The target is ribosomal protein L21 from Raphidophyceae, possibly a single domain of it, and the binder is a 125-residue nanobody. All structures and binding effects described here are predicted by computation, not measured.

Target sequence: MDYAVIEVSGRQFWVYPKQFCYINYLPVWSGTKICLKKVLLIRKNKEIKLGFPHVLNASVQALVLYHLLDRKCIVYKMKPKKKYRRKNGHRQTLTKLRINSFKFK

Starting design: QVQLVESGGGLVQAGGSLRLSCAASGRTFSDNSIGWFRQAPGKEREFVAAIILSDDIEYYADSVKGRFTISRDNAKNTVYLQMNSLKPEDTAVYYCAARVKPYPSRGRLVDTIYWGQGTQVTVSS

Folding the sequences together gives this model.
Amino acid sequence: MDYAVIEVSGRQFWVYPKQFCYINYLPVWSGTKICLKKVLLIRKNKEIKLGFPHVLNASVQALVLYHLLDRKCIVYKMKPKKKYRRKNGHRQTLTKLRINSFKFK
Amino acid sequence: QVQLVESGGGLVQAGGSLRLSCAASGRTFSDNSIGWFRQAPGKEREFVAAIILSDDIEYYADSVKGRFTISRDNAKNTVYLQMNSLKPEDTAVYYCAARVKPYPSRGRLVDTIYWGQGTQVTVSS
Repeated sequence: MDYAVIEVSGRQFWVYPKQFCYINYLPVWSGTKICLKKVLLIRKNKEIKLGFPHVLNASVQALVLYHLLDRKCIVYKMKPKKKYRRKNGHRQTLTKLRINSFKFK
Repeated sequence: QVQLVESGGGLVQAGGSLRLSCAASGRTFSDNSIGWFRQAPGKEREFVAAIILSDDIEYYADSVKGRFTISRDNAKNTVYLQMNSLKPEDTAVYYCAARVKPYPSRGRLVDTIYWGQGTQVTVSS
């Protein structure tokens, strides 16, 4: 099974070919193809390559679908009873991608 | 709000080169993605190239890859499109566009795109 770990804005995401992936907001245009070159680890054809920090000549091809809000995060505290619902719905902006293929040499 | 002003369009022979400019104002340059789209007569507007200003990430439509180069000058808040090896098929009105981070309103994302007025590029055979 092929997979890769990519880095976007300092965070890592586990991705699979021909599957959807949600990443932190990236200011890319919906409907365009992008090439994510910050690949920390890639497995293709039963061969694993680890980057130092990025795998050379490796990239993940993706189609940008759209941007969306993540689910609300409600902080639940097990401590003193008064306040375990402090946050108003804070939602992160995400970018949905369709992962097409991996490339490396 | 973002205001975009394109320049550099014109008439050029096939195989020639042009450089388009898009001057952006009203926001810091680092918060946006700036790109180019084009529209030929009777066709839908299509993506050409874009740059993500915070990361210097560039990407291109397949039809222009290797011939067009997008770049920026942060000091002038300007994005450039260098168009080389022009073909008659590249004839179109070229629009600069800026994408700002979508914001939530009433539970939905509001996705705002600012467009320039366009500049004509004509490639004669």

Numbering is sequential along each chain, with no antibody scheme applied. The nanobody starts out gathered around the target's Y25–W29 loop. Binder residues S33, F37, Y59, A97, R99 and I113 surround target W29, while CDR3 extends to target Y25 and the H67–L69 strand. In the binder's framework, F47 rests against target T32 and D62 forms a salt bridge with target K33.

## Mutant 1

How does Y59V + P102Y, in CDR2 and CDR3, compare with the starting design?

Result: It ranks lower and has no reliable modelled placement. Binder Y59 originally covers target V28, W29, T32 and I34 and hydrogen-bonds to the W29 backbone, while P102 meets target Y25 and H67. Valine cannot supply that hydrogen bond, and replacing proline may loosen CDR3. Either could be responsible.

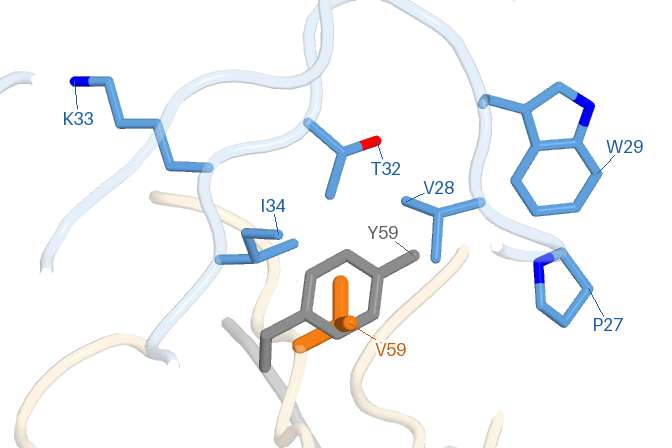
Y59V beside target V28, W29, T32 and I34, with the old side chain gray, the new one orange and target residues blue. These views use one predicted model apiece and draw its polar contacts as dashes; the text counts only contacts that most of the models share.

## Mutant 2

What happens with S33D + P102K, in CDR1 and CDR3?

Result: Predicted binding is reduced, and the docking is uncertain. Binder S33 normally hydrogen-bonds to target W29 and the P27 backbone. Aspartate brings charge to this largely nonpolar spot, and lysine removes the proline ring beside target Y25. Their effects cannot be separated.

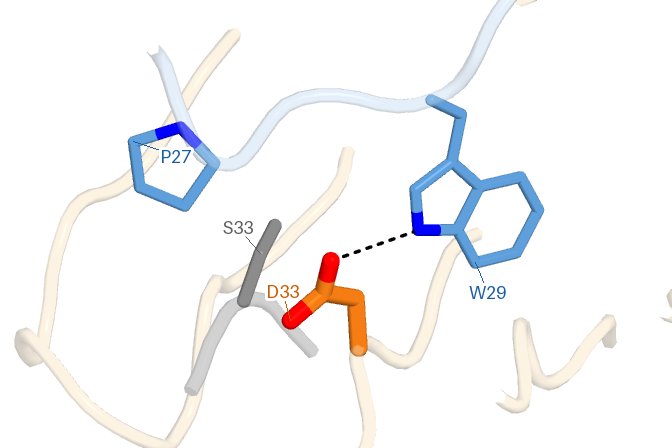
S33D with target P27 and W29.

## Mutant 3

How does S33A + P102Y fare at the same positions?

Result: The pair is predicted to be damaging, with no dependable arrangement on the target. Alanine lacks the hydroxyl that bonds to target P27 and W29. However, every mutant so far also replaces binder P102, so losing that proline could account for all of them.

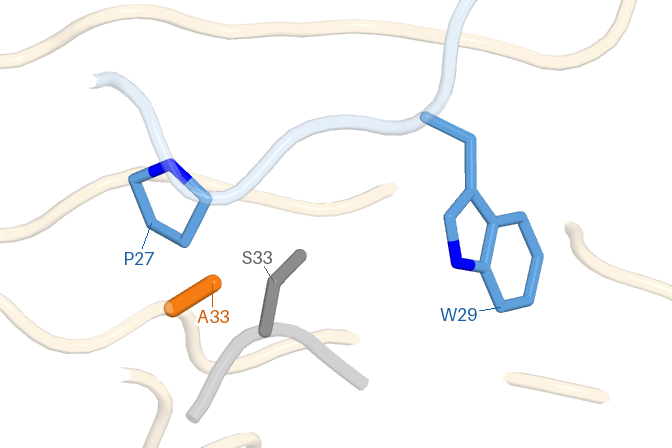
S33A with target P27 and W29.

## Mutant 4

What does G107S + L109A do within CDR3?

Result: It ranks lower, and its position on the target is unresolved. Binder L109 lies along target H67, L68 and L69, which alanine is probably too short to cover. G107 has no lasting contact, though serine could restrict the loop's shape.

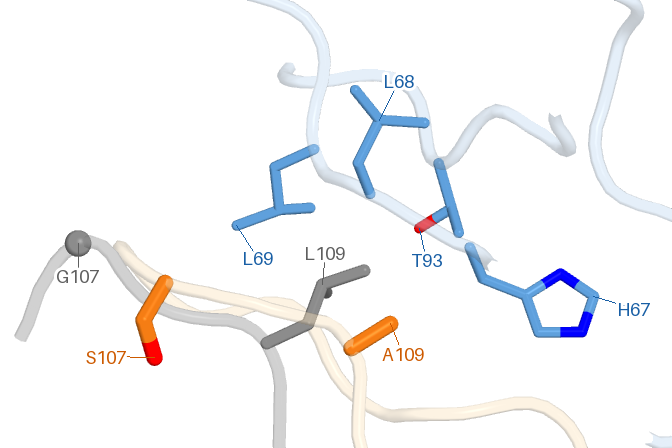
L109A and G107S with target H67, L68, L69 and T93.

## Mutant 5

What follows from I113L alone, in CDR3?

Result: Predicted binding is reduced, and no convincing complex emerges. Binder I113 touches target W29. Leucine is equally large and similarly hydrophobic but branches farther from the backbone, which suggests that shape matters here.

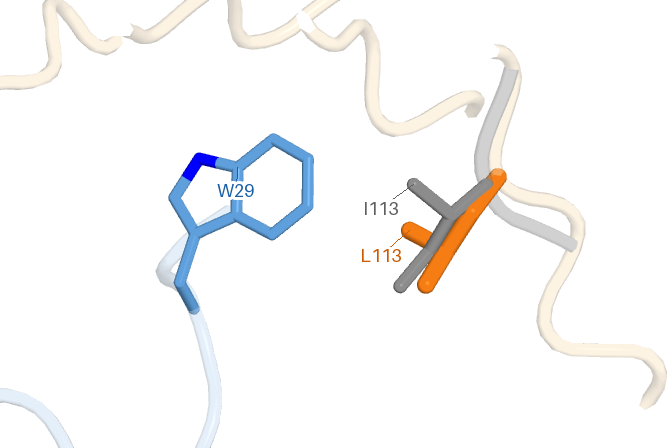
I113L, overlaid on the earlier design's pose, with target W29.

## Mutant 6

Where does R99Y + K101R, both in CDR3, rank?

Result: It ranks about level with the starting design and is not kept. Binder Y99 lies against target Y25, P27, V28 and W29, retaining arginine's hydrogen bond to H67 but not the one to the V28 backbone. R101 stays beside target Y25 and adds a hydrogen bond to T93. Binder D55 gains a bond to target S9, while S33 and Y59 lose theirs to W29. The gains and losses may cancel.

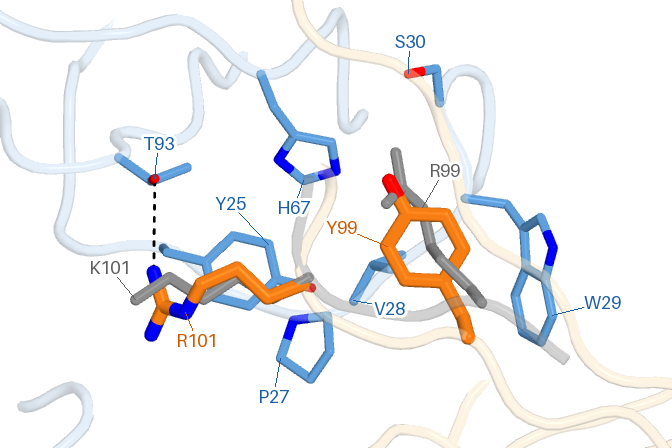
R99Y and K101R with target Y25, P27, V28, W29, H67 and T93.

## Mutant 7

What is the effect of I52F + P104M, in CDR2 and CDR3?

Result: The mutant ranks lower and cannot be placed with confidence. Binder I52 originally meets target L26 and P27, and P104 meets L69. Phenylalanine may crowd the target loop, or methionine may leave CDR3 too flexible.

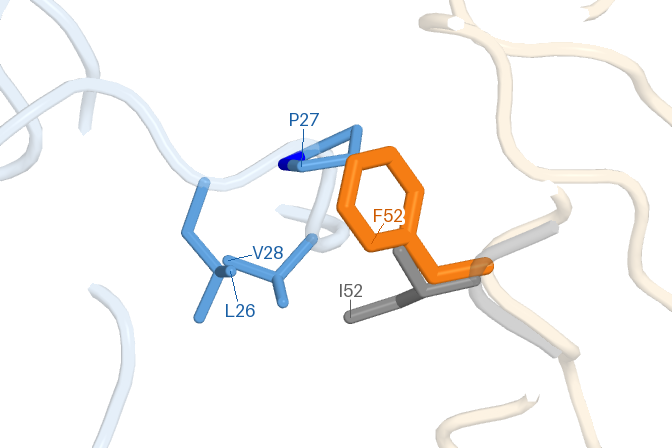
I52F, overlaid on the earlier design's pose, with target L26, P27 and V28.

## Mutant 8

How does D55R + L109Y, in CDR2 and CDR3, perform?

Result: This combination is predicted to be damaging, and its docking is unsettled. Binder D55 has no persistent contact in the starting design, but arginine reverses its charge near a lysine-rich target. Tyrosine adds bulk where L109 meets target H67–L69. Neither can be singled out.

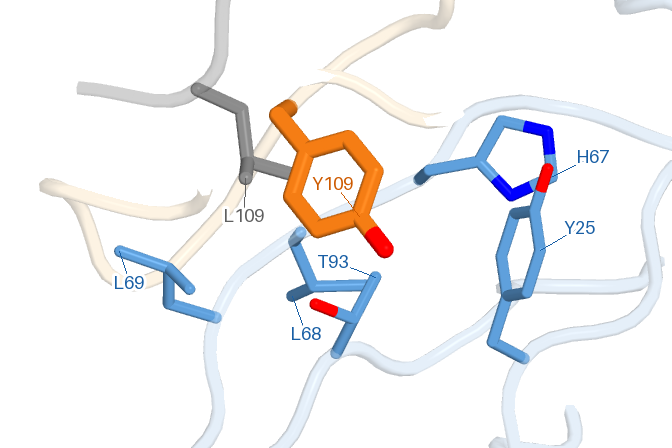
L109Y, overlaid on the earlier design's pose, with target Y25, H67, L68, L69 and T93.

## Mutant 9

What does S33G do by itself in CDR1?

Result: Predicted binding is greatly improved, making this the best design so far. Glycine gives up serine's hydrogen bonds and only grazes target P27 and W29. Meanwhile, binder A50 gains contact with W29, and R99 settles against P27 and V28. Removing the side chain probably lets the target loop nestle more closely, which appears to be worth more than the lost bonds.

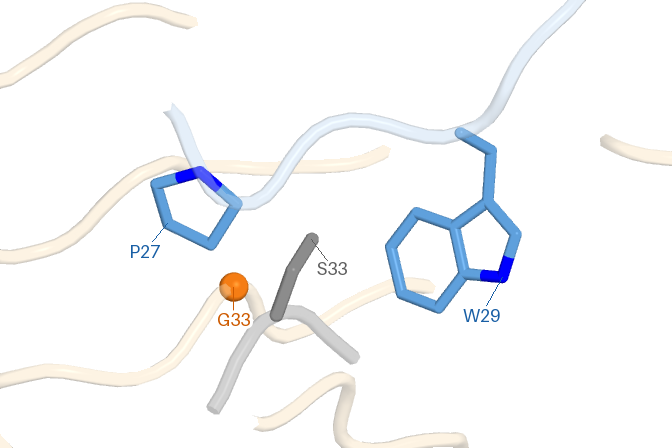
S33G with target P27 and W29.

## Mutant 10

With S33G in place, what comes of D55E + R99K, in CDR2 and CDR3?

Result: It ranks higher, and both substitutions are carried forward. Binder D55 now hydrogen-bonds to the side chain and backbone of target S9. The longer glutamate keeps those bonds, lies against S9 and L26, and reaches K38 to form a salt bridge. K99 loses arginine's hydrogen bonds to target V28 and H67 but still touches P27, V28, W29 and H67. The salt bridge is a plausible cause, though neither substitution is tested alone.

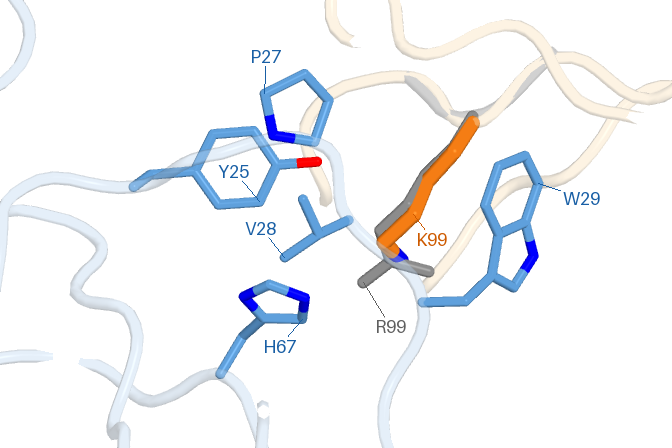
R99K with target Y25, P27, V28, W29 and H67.

## Mutant 11

How does I57F + L109Y, in CDR2 and CDR3, compare with the best design so far?

Result: The pair is predicted to be tolerated, but offers no clear gain and is not kept. Binder F57 rests on target I34, C35 and L36, where isoleucine only brushes the last two. Y109 trades target L69 for Y25, and the G107 backbone gains a hydrogen bond to target R91. Against this, binder E55, P102 and P104 lose contact with target L26, Y25 and L69, respectively. Tyrosine can therefore fit at 109, so mutant 8 may reflect D55R or the earlier background.

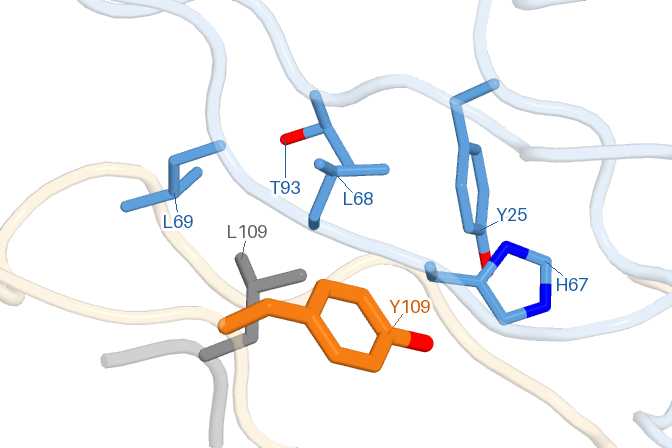
L109Y with target Y25, H67, L68, L69 and T93.

## Mutant 12

What happens with I52V + D111E, in CDR2 and CDR3?

Result: The change is predicted to be advantageous, and this becomes the best design so far. Binder I52 spans target L26, P27 and V28, whereas the smaller valine touches only P27. E111 just reaches target H67, where aspartate has no regular partner, and E55 loses contact with target L26. These contacts do not explain the gain, although valine might relieve crowding.

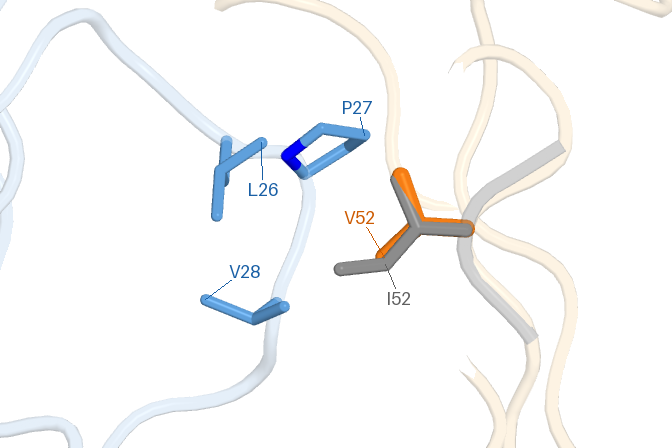
I52V with target L26, P27 and V28.

## Mutant 13

What does T28G + P104I, in CDR1 and CDR3, change?

Result: Predicted binding is essentially unchanged, and neither substitution is retained. Binder position 28 makes no sustained contact with either side chain. I104 meets target L69 as proline does, suggesting that another nonpolar residue can fill this role.

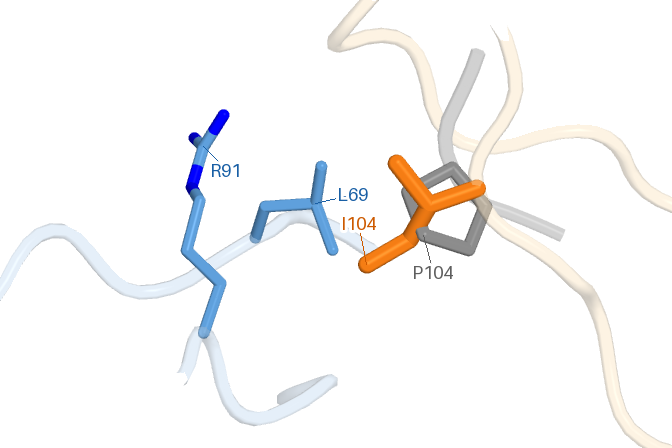
P104I with target L69 and R91.

## Mutant 14

How does S105I, in CDR3, fare?

Result: It ranks about the same, so serine stays. Neither residue engages the target consistently, and the added hydrophobic surface apparently finds no partner.

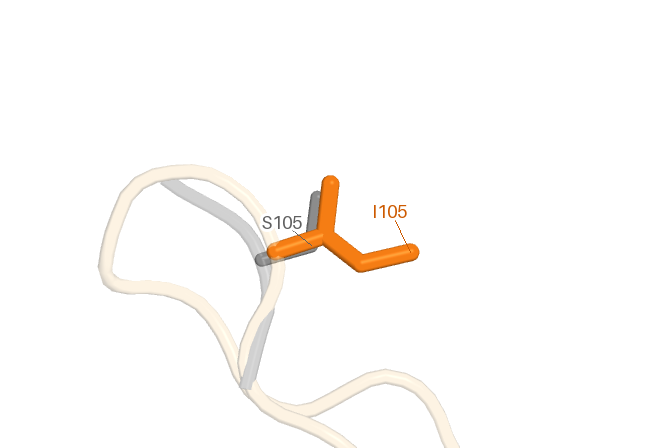
S105I, with no target residue near enough to be drawn.

## Mutant 15

What is the outcome of E55L + K99F, in CDR2 and CDR3?

Result: It ranks far lower, with no trustworthy model of the complex. Leucine cannot reproduce binder E55's side-chain hydrogen bonding to target S9 or its salt bridge to K38. Phenylalanine replaces a flexible, charged lysine beside target P27–W29 and H67. Both could contribute.

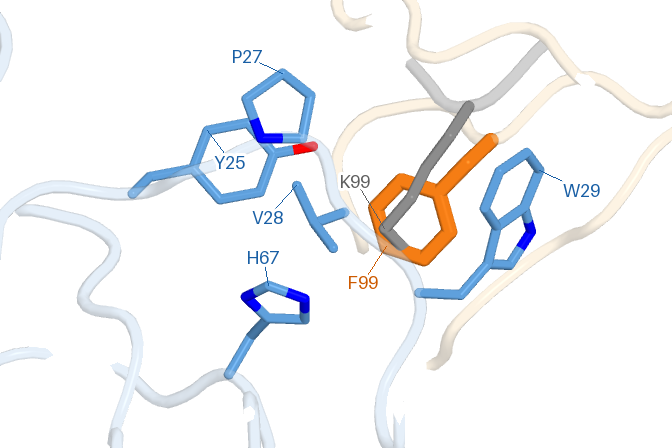
K99F with target Y25, P27, V28, W29 and H67.

## Mutant 16

And what does K99F do alone?

Result: Predicted binding is sharply reduced. Binder F99 still meets target P27, W29 and H67, exchanging V28 for Y25, and E55 gains contact with target V8. The contacts hardly explain so large a drop. Since tyrosine is tolerated in mutant 6, albeit with K101R and an earlier background, the missing polar tip may matter more than the ring. K99F alone could account for mutant 15, leaving the cost of E55L unknown.

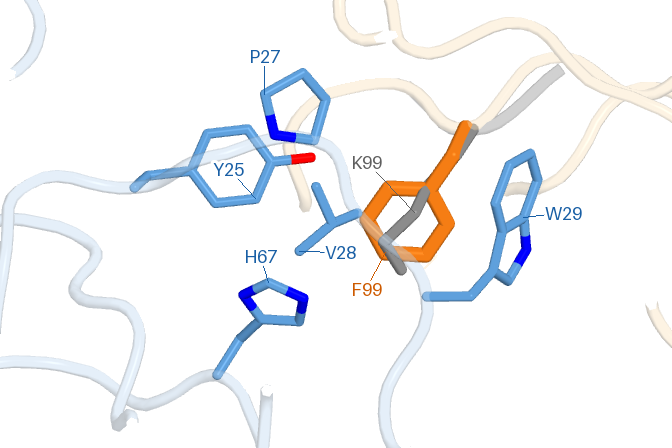
K99F on its own with target Y25, P27, V28, W29 and H67.

## What this target wants

The best design overall is mutant 12, carrying S33G + I52V + D55E + R99K + D111E. It ranks far higher than the starting design, and its interface is predicted with confidence.

Final design: QVQLVESGGGLVQAGGSLRLSCAASGRTFSDNGIGWFRQAPGKEREFVAAIVLSEDIEYYADSVKGRFTISRDNAKNTVYLQMNSLKPEDTAVYYCAAKVKPYPSRGRLVETIYWGQGTQVTVSS

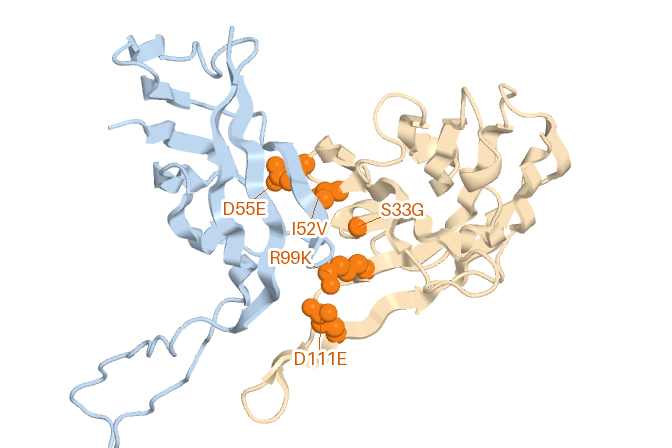
The whole final complex, with the target pale blue, the binder pale orange and side chains that differ from the start as orange spheres.

The predictions favor a close, mostly nonpolar cradle for target P27–W29. Binder F37, A50, A97 and I113 enclose W29, V52 meets P27, and Y59 covers neighboring residues while hydrogen-bonding to the W29 backbone. The clearest gain comes from making room with glycine at binder position 33. Position 99 seems to suit a long side chain with a charged or polar end, such as lysine.

Around this core, the predictions favor acidic binder residues facing target lysines: E55 with K38, and D62 with K33. In CDR3, P102 against target Y25 and L109 along H67–L69 are worth keeping, while positions 104 and 105 appear more permissive.

The substitutions most clearly disfavored are K99F and I113L. Replacing Y59 or P102, enlarging position 52, shortening L109, and putting arginine or leucine at 55 also warrant caution, although each ranks lower only as part of a pair.